# Maturing a Nanobody Against a Four-Helix Bundle, Change by Change

Target, a four-helix bundle copper-binding protein from the Terrabacteria group (the sequence may be one domain of it): MIESRYQKCIDACNRCAQTCYECMTMCLNEPDVKARKTCINMLMECASICKESAAFMSMDAMHAIDLCRLCAVICEKCAQECMNFKDDHCQNCANECNACANECNAMVR

Starting nanobody, numbered sequentially from its first residue: DVQLQESGGGLVQAGGSLRLSCAASGSVSSFKYMGWWRQAPGKEREFVARIMNSGDTLLADSVKGRFTISIDSAENTLALQMNRLKPEDTAVYYCFAFQRDNYWGQGTQVTVSS

Predicted complex (target, then binder):
Amino acid sequence: MIESRYQKCIDACNRCAQTCYECMTMCLNEPDVKARKTCINMLMECASICKESAAFMSMDAMHAIDLCRLCAVICEKCAQECMNFKDDHCQNCANECNACANECNAMVR
Amino acid sequence: DVQLQESGGGLVQAGGSLRLSCAASGSVSSFKYMGWWRQAPGKEREFVARIMNSGDTLLADSVKGRFTISIDSAENTLALQMNRLKPEDTAVYYCFAFQRDNYWGQGTQVTVSS
Repeated sequence: MIESRYQKCIDACNRCAQTCYECMTMCLNEPDVKARKTCINMLMECASICKESAAFMSMDAMHAIDLCRLCAVICEKCAQECMNFKDDHCQNCANECNACANECNAMVR
Repeated sequence: DVQLQESGGGLVQAGGSLRLSCAASGSVSSFKYMGWWRQAPGKEREFVARIMNSGDTLLADSVKGRFTISIDSAENTLALQMNRLKPEDTAVYYCFAFQRDNYWGQGTQVTVSS
């Protein structure tokens, strides 16, 4: 039923949320963790909004598109933070967040 | 749809140099950023370098000072100049690009013998 127009965005949001949780955990174990506070906060916020956006789209919720609009903004900023760190997990997370933001923006249009 | 094709891999002695190239089917100037990742046997894919469309670069600590990433707009290619190669640099090197989606090349083997 919901597989049609939402499925690409749902999949991107779920991948992004998982990647953000993984990246957050890896960042907490880095020696420079204090320098990563903003990135870690963005990762938590991004993971949360992506999980909720996937849920709203899965339910065909009335406000799913409104949530995607916010999700795109948060994912873009999270990606910008992650791009600054050389680690595999941060660069991979940036790639996934950028792709997710684009999928969410496509839903809003 | 964007296609990326790597070239320039091969066998080289430790201390030697190689230059990898990545040709794109679309204009390289249209990507927000491009980069190189590598994967050694039995290991996960690791970040090597990336270059923003602004020209800003970031390199992994393991290659900083030895590798240089650049875009050649005239040739429509992404390049990775690899100097003072070590056996630890042995891997399949993948070209990466982002615009609206993530795009990966098929990879090119680099083997550094001691």

Every structure and every outcome below was computed, not measured, so whether any of these designs really binds is unknown.

## CDR2: the arginine and the leucine

Round 1 changed arginine 50 to tyrosine. Predicted affinity was far lower, and the starting design remained the running best. Arg50 sits in CDR2, where its side chain hydrogen-bonded to the backbone of the target's Met83 and also lay against that residue. With tyrosine, the model could not settle on a reliable pose. Tyrosine is polar but lacks arginine's positive charge and long, flexible chain, which may be why it was a poor substitute.

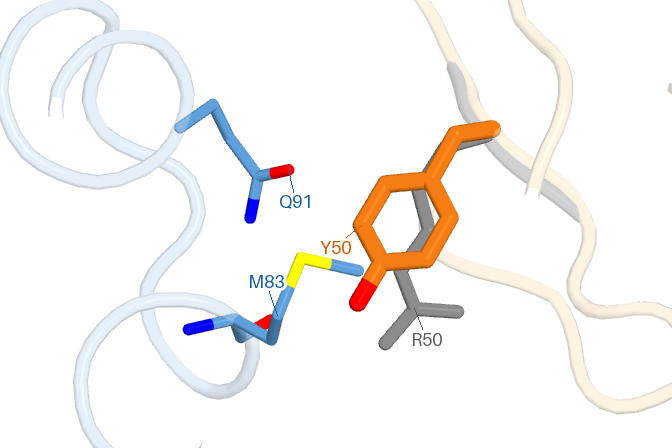
Arginine 50 to tyrosine, with the old side chain in gray, the new one in orange and the target's Met83 and Gln91 in blue; the variant is laid onto the earlier design's pose. Here and below, any dashes link polar atoms that lie close in one sampled model; a bond that most other predictions lack is treated as absent in the text.

Round 2 changed leucine 58 to phenylalanine. The calculation strongly disfavored it, and the change was dropped. Leu58, also in CDR2, had rested against the target's Lys86. The variant gave no dependable pose, so its new contacts are unknown. Phenylalanine is as greasy as leucine but bulkier and more rigid, so size is the likelier problem.

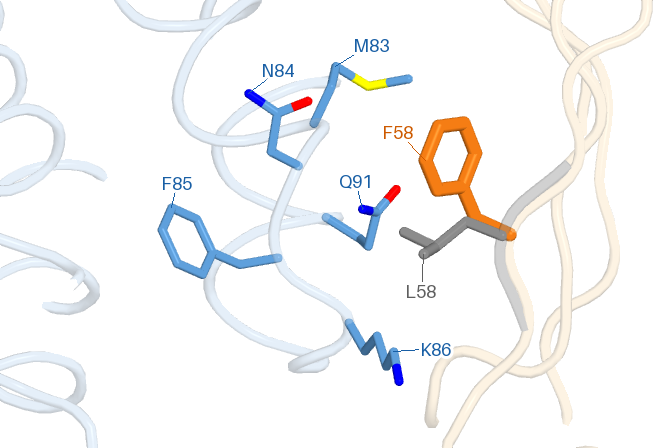
Leucine 58 to phenylalanine, laid onto the earlier design's pose, near the target's Met83, Asn84, Phe85, Lys86 and Gln91.

## CDR3: the ring facing Asn95

Round 3 moved to CDR3 and changed phenylalanine 96 to valine. This too was far worse by prediction, and the running best stood. Phe96 had covered part of the target's Asn95. Valine is smaller and has no aromatic ring, and with it the predicted complex lost its definition. The loss of the ring is one plausible reason.

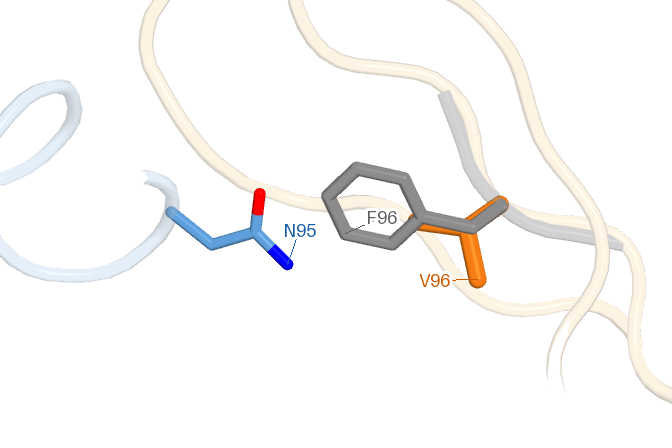
Phenylalanine 96 to valine, laid onto the earlier design's pose, beside the target's Asn95.

## CDR2 again: positions 58 and 59, then 50

Round 4 changed leucine 59 to methionine. Predicted affinity was essentially unchanged, so the running best was kept. Leu59 is the next residue along from Leu58, but it only grazed the target's Lys86, and methionine did the same. One flexible, nonpolar side chain replaced another at the rim of the interface, so a small effect is unsurprising.

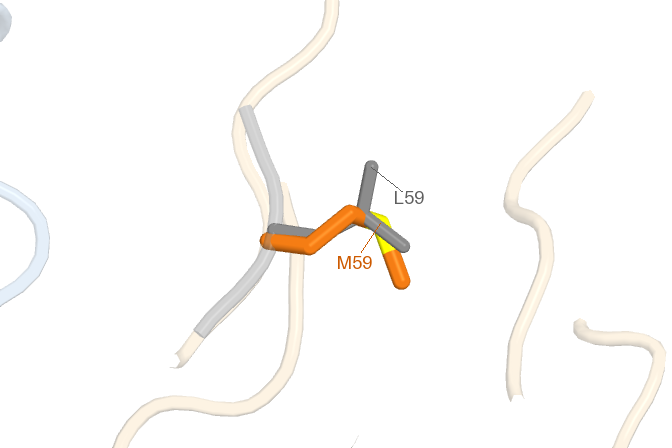
Leucine 59 to methionine, with no target residue close enough to be drawn.

Round 5 made two changes together: leucine 58 to methionine and leucine 59 to phenylalanine. The pair was favored by the calculation, with higher predicted affinity, and became the new running best. At position 58, contact with the target's Lys86 widened to take in Asn84 and Phe85 as well. At position 59, phenylalanine made only the same marginal contact with Lys86 as leucine had. The wider contact points to Met58, whose long, flexible chain can spread over more surface, but the two changes were not separated here.

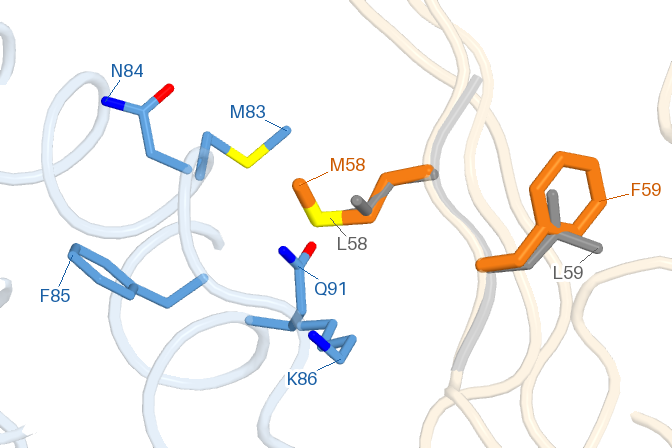
Leucine 58 to methionine and leucine 59 to phenylalanine, near the target's Met83, Asn84, Phe85, Lys86 and Gln91.

Round 6 returned to position 50, changing arginine 50 to phenylalanine. Predicted affinity fell far below that of the running best, which was retained. In that design Arg50 still hydrogen-bonded to the backbone of the target's Met83 and lay against it. Phenylalanine's side chain cannot form hydrogen bonds of that kind, and no trustworthy pose emerged. Like tyrosine before it, it also lacks the positive charge.

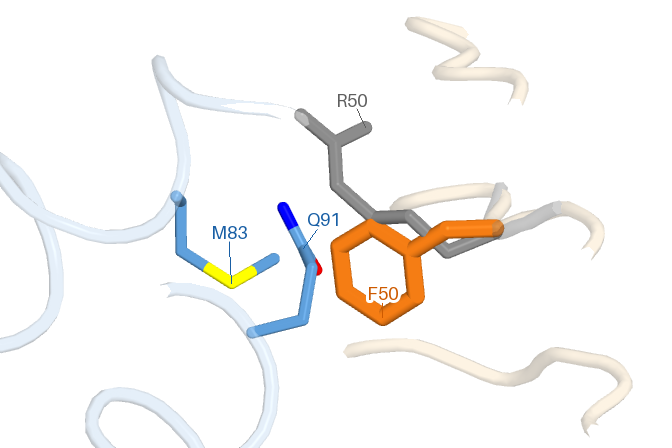
Arginine 50 to phenylalanine, laid onto the earlier design's pose, near the target's Met83 and Gln91.

## CDR3: the ring again, and the asparagine near the loop's end

Round 7 changed phenylalanine 96 to leucine. The calculation disfavored it heavily, and the running best did not move. Leucine is closer in size to phenylalanine than valine is, yet the model again failed to place the binder with confidence against the target's Asn95. Since both replacements are nonpolar but not aromatic, greasiness alone does not seem to be enough here.

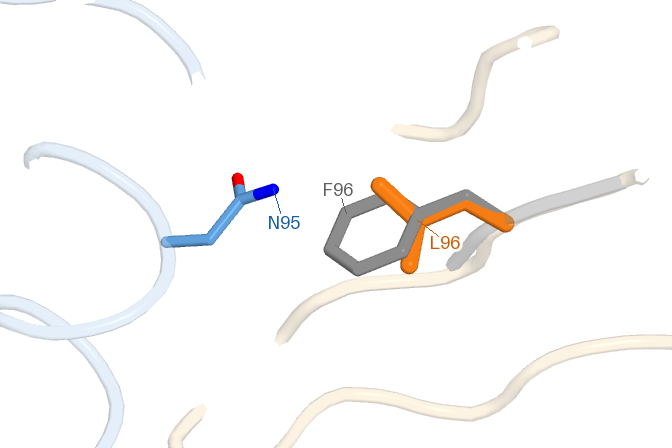
Phenylalanine 96 to leucine, laid onto the earlier design's pose, beside the target's Asn95.

Round 8 changed asparagine 102 to aspartate. Predicted affinity was lower, though the drop was smaller than in round 7, and the change was not carried forward. Asn102, in CDR3, had used its side chain to hydrogen-bond to the backbone of the target's Asn95, against which it also rested. Aspartate instead formed a salt bridge with the target's Lys86, and the whole binder was placed differently. The new negative charge probably drew the residue toward the lysine, at the cost of the original arrangement.

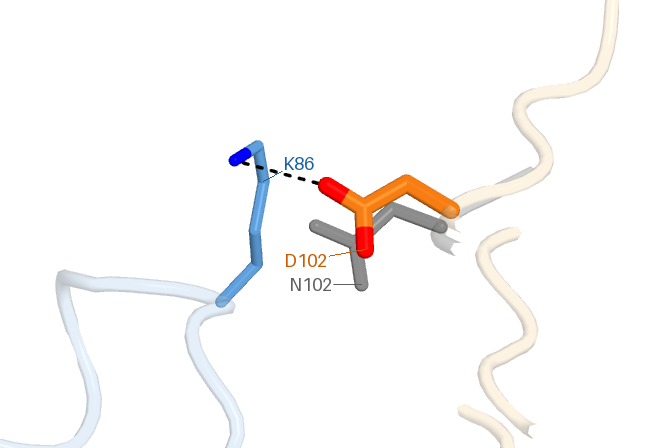
Asparagine 102 to aspartate, with the old binder laid onto the new pose, near the target's Lys86.

## CDR1 and its partner in CDR3

Round 9 paired two changes: tyrosine 33 to histidine and phenylalanine 98 to asparagine. Together they were far worse by prediction, and neither was kept. Tyr33, in CDR1, had covered the target's Met83 and Asn95 while hydrogen-bonding to Asn95 and Asn98. Phe98, in CDR3, had sat against the target's Asn98 and Ala99. The variant had no reliable pose. Both changes reduce nonpolar surface, a likely cost, but this round cannot divide the blame.

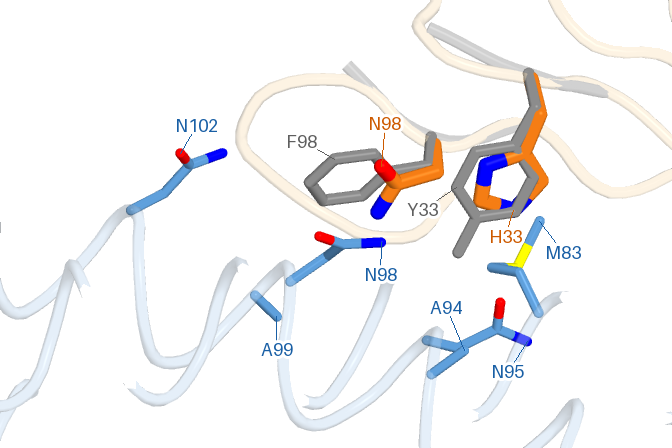
Tyrosine 33 to histidine and phenylalanine 98 to asparagine, laid onto the earlier design's pose, near the target's Met83, Ala94, Asn95, Asn98, Ala99 and Asn102.

Round 10 tested position 33 alone, changing tyrosine 33 to asparagine. Predicted affinity was again far lower, so the tyrosine stayed. With Phe98 intact, this loss belongs to position 33. Asparagine can form hydrogen bonds, but it is small and has no ring to cover the target's Met83 and Asn95, and the predicted pose was no longer dependable.

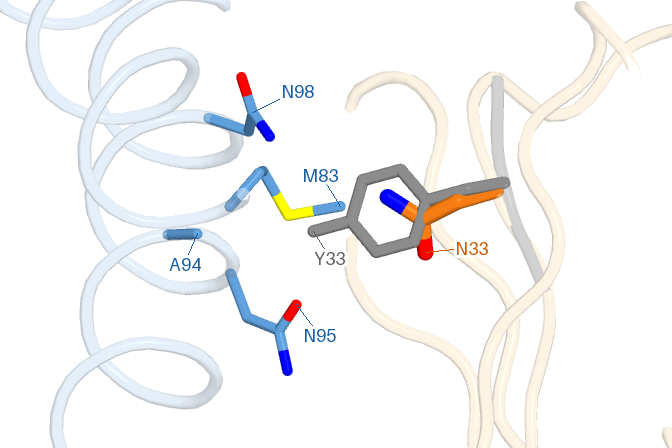
Tyrosine 33 to asparagine, laid onto the earlier design's pose, near the target's Met83, Ala94, Asn95 and Asn98.

## CDR2 and CDR3: the outer contacts

Round 11 changed phenylalanine 59 to leucine and arginine 100 to tyrosine. The pair made almost no difference to predicted affinity, and the running best was unaltered. Residue 59 went on brushing the target's Lys86. At position 100, in CDR3, the binder's backbone kept its hydrogen bond to the target's Asn102, although the neighboring Gln99 lost a backbone hydrogen bond to the same residue. A contact made by the backbone depends less on which side chain is present, which may explain the tolerance at position 100.

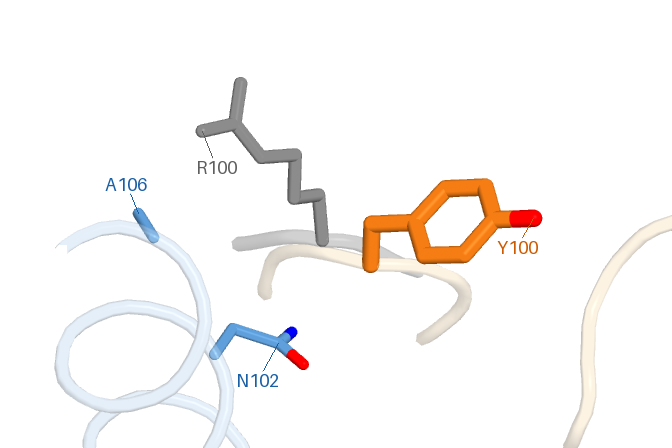
Arginine 100 to tyrosine, near the target's Asn102 and Ala106.

Round 12 changed asparagine 102 to alanine. This was strongly disfavored by the calculation, and asparagine was retained. Alanine's side chain can neither form the hydrogen bond to the backbone of the target's Asn95 nor cover as much of that residue. No confident placement remained, which suggests that the polar group at this position matters.

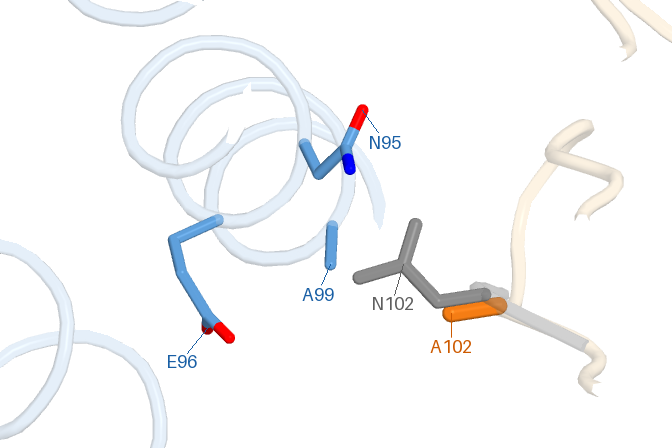
Asparagine 102 to alanine, laid onto the earlier design's pose, near the target's Asn95, Glu96 and Ala99.

## CDR3: the ring once more

Round 13 changed phenylalanine 96 to histidine. Predicted affinity was far higher, and this design became the new running best. Curiously, contact with the target's Asn95 shrank, from a firm touch to a slight one, so the contacts do not explain the gain. Histidine does keep an aromatic ring while adding polarity, which may suit a neighbor as polar as asparagine.

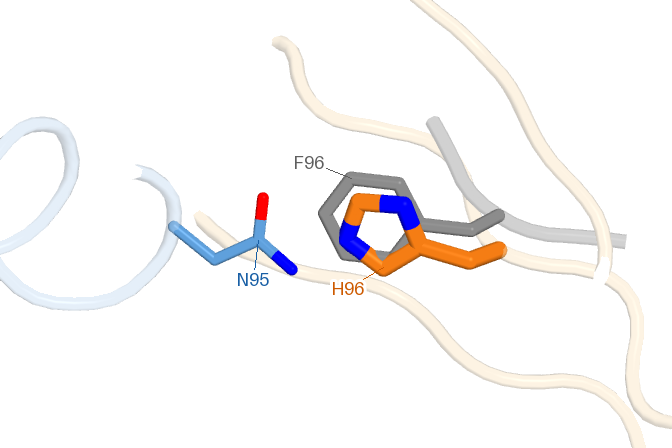
Phenylalanine 96 to histidine, beside the target's Asn95.

Round 14 changed histidine 96 to methionine. The prediction swung far the other way, and histidine was kept. Methionine is flexible and nonpolar, with no ring, and the model lost its confident pose beside the target's Asn95. It joins valine and leucine as a non-aromatic residue that fared badly here.

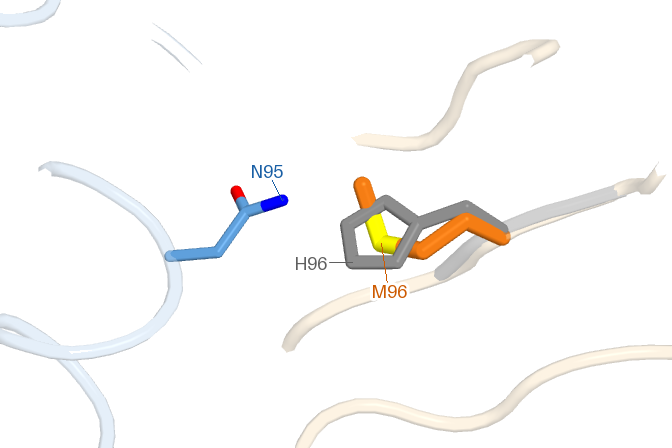
Histidine 96 to methionine, laid onto the earlier design's pose, beside the target's Asn95.

## CDR1: the tyrosine alone

Round 15 changed tyrosine 33 to serine. Predicted affinity was far lower, and the running best held. Serine retains a hydroxyl group but loses the aromatic ring that had covered the target's Met83 and Asn95, and no reliable pose resulted. A hydroxyl without the ring was apparently not enough.

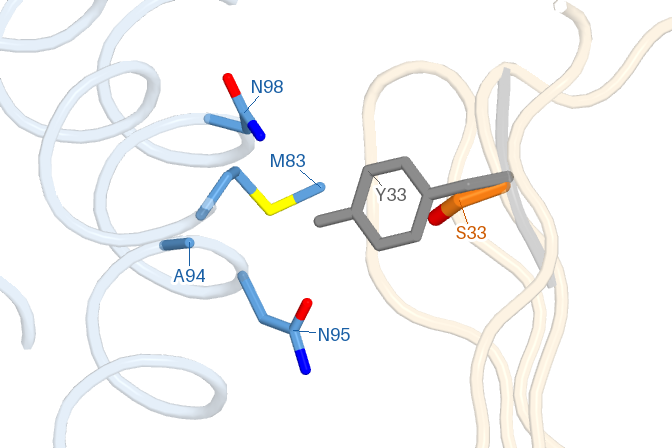
Tyrosine 33 to serine, laid onto the earlier design's pose, near the target's Met83, Ala94, Asn95 and Asn98.

## The edges of CDR2 and CDR3

Round 16 changed aspartate 56 to glutamate. The calculation barely distinguished the two, so aspartate stayed. This CDR2 residue had no lasting contact with the target before or after. The negative charge was preserved, and only the length of the side chain changed. Elsewhere, the binder's Lys64 came near the target's Lys86, a pairing of like charges, without a visible effect on the outcome.

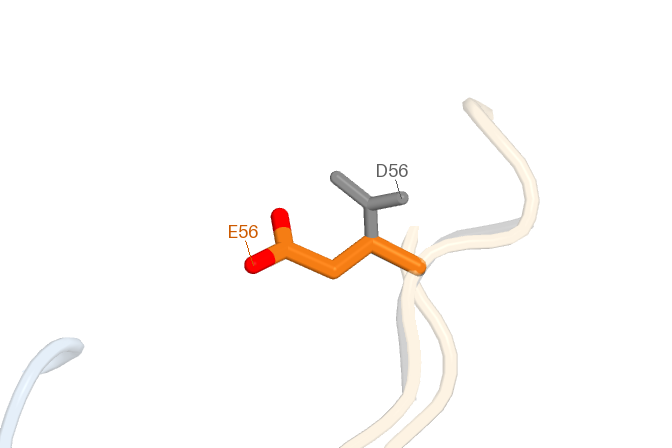
Aspartate 56 to glutamate, with no target residue close enough to be drawn.

Round 17 changed glutamine 99 to valine. It was favored by the calculation, with higher predicted affinity, and became the running best. In CDR3, residue 99 touched the target's Asn102 only lightly, and valine did no more. The contacts therefore offer no explanation for the improvement.

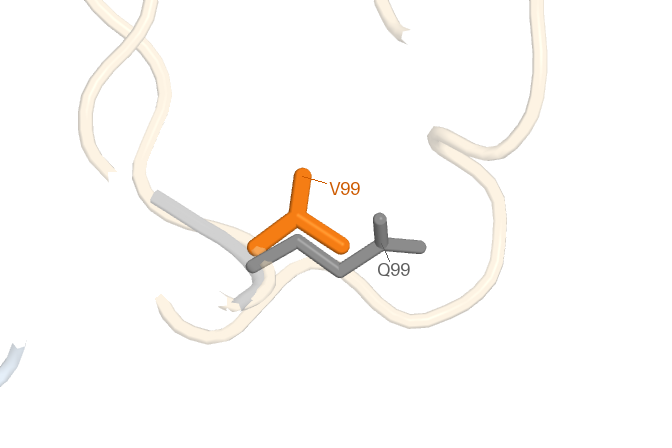
Glutamine 99 to valine, with no target residue close enough to be drawn.

The best design overall is therefore the one from round 17, carrying Met58, Phe59, His96 and Val99, with predicted affinity far higher than the start: DVQLQESGGGLVQAGGSLRLSCAASGSVSSFKYMGWWRQAPGKEREFVARIMNSGDTMFADSVKGRFTISIDSAENTLALQMNRLKPEDTAVYYCHAFVRDNYWGQGTQVTVSS

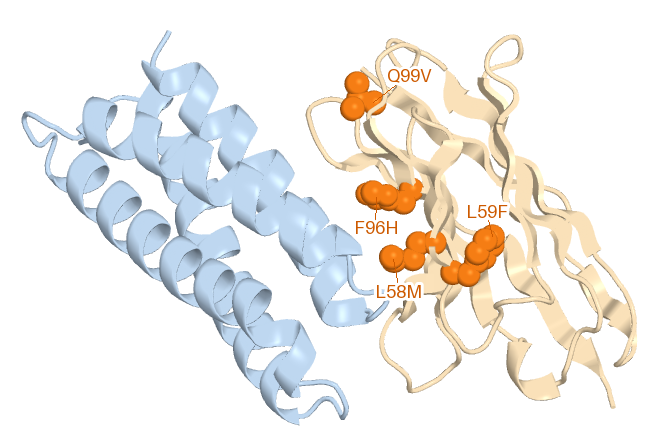
The whole final complex, with the target in pale blue, the binder in pale orange and the side chains that differ from the start as orange spheres.

## What this target wants from a binder

The predictions favor a binder that covers the target's Met83 and Asn95 and reaches Asn98, Lys86 and Asn102 around them. Position 33 needs tyrosine, which offers both a ring and hydrogen bonding; asparagine and serine each failed there alone. Position 50 needs arginine, since neither aromatic replacement held the pose. Position 102 needs asparagine, because alanine loses its polar contact and aspartate is drawn to Lys86.

Position 96 favors an aromatic ring, with histidine well ahead of phenylalanine; valine, leucine and methionine are best avoided. At position 58, phenylalanine is a poor choice, while methionine looks promising, though it was only introduced alongside Phe59. Phe98 appears worth keeping, but it was changed only together with Tyr33.

Positions 56 and 59 look tolerant of similar side chains, and position 100 may be as well, though it was tested only in a pair. Valine at 99 is favored for reasons the contacts do not reveal. In the framework, Trp37 and Phe47 lie against the target's Gln91, and Asp61 forms a salt bridge with Lys86. None of these three was varied, so keeping them is a cautious choice rather than a tested lesson.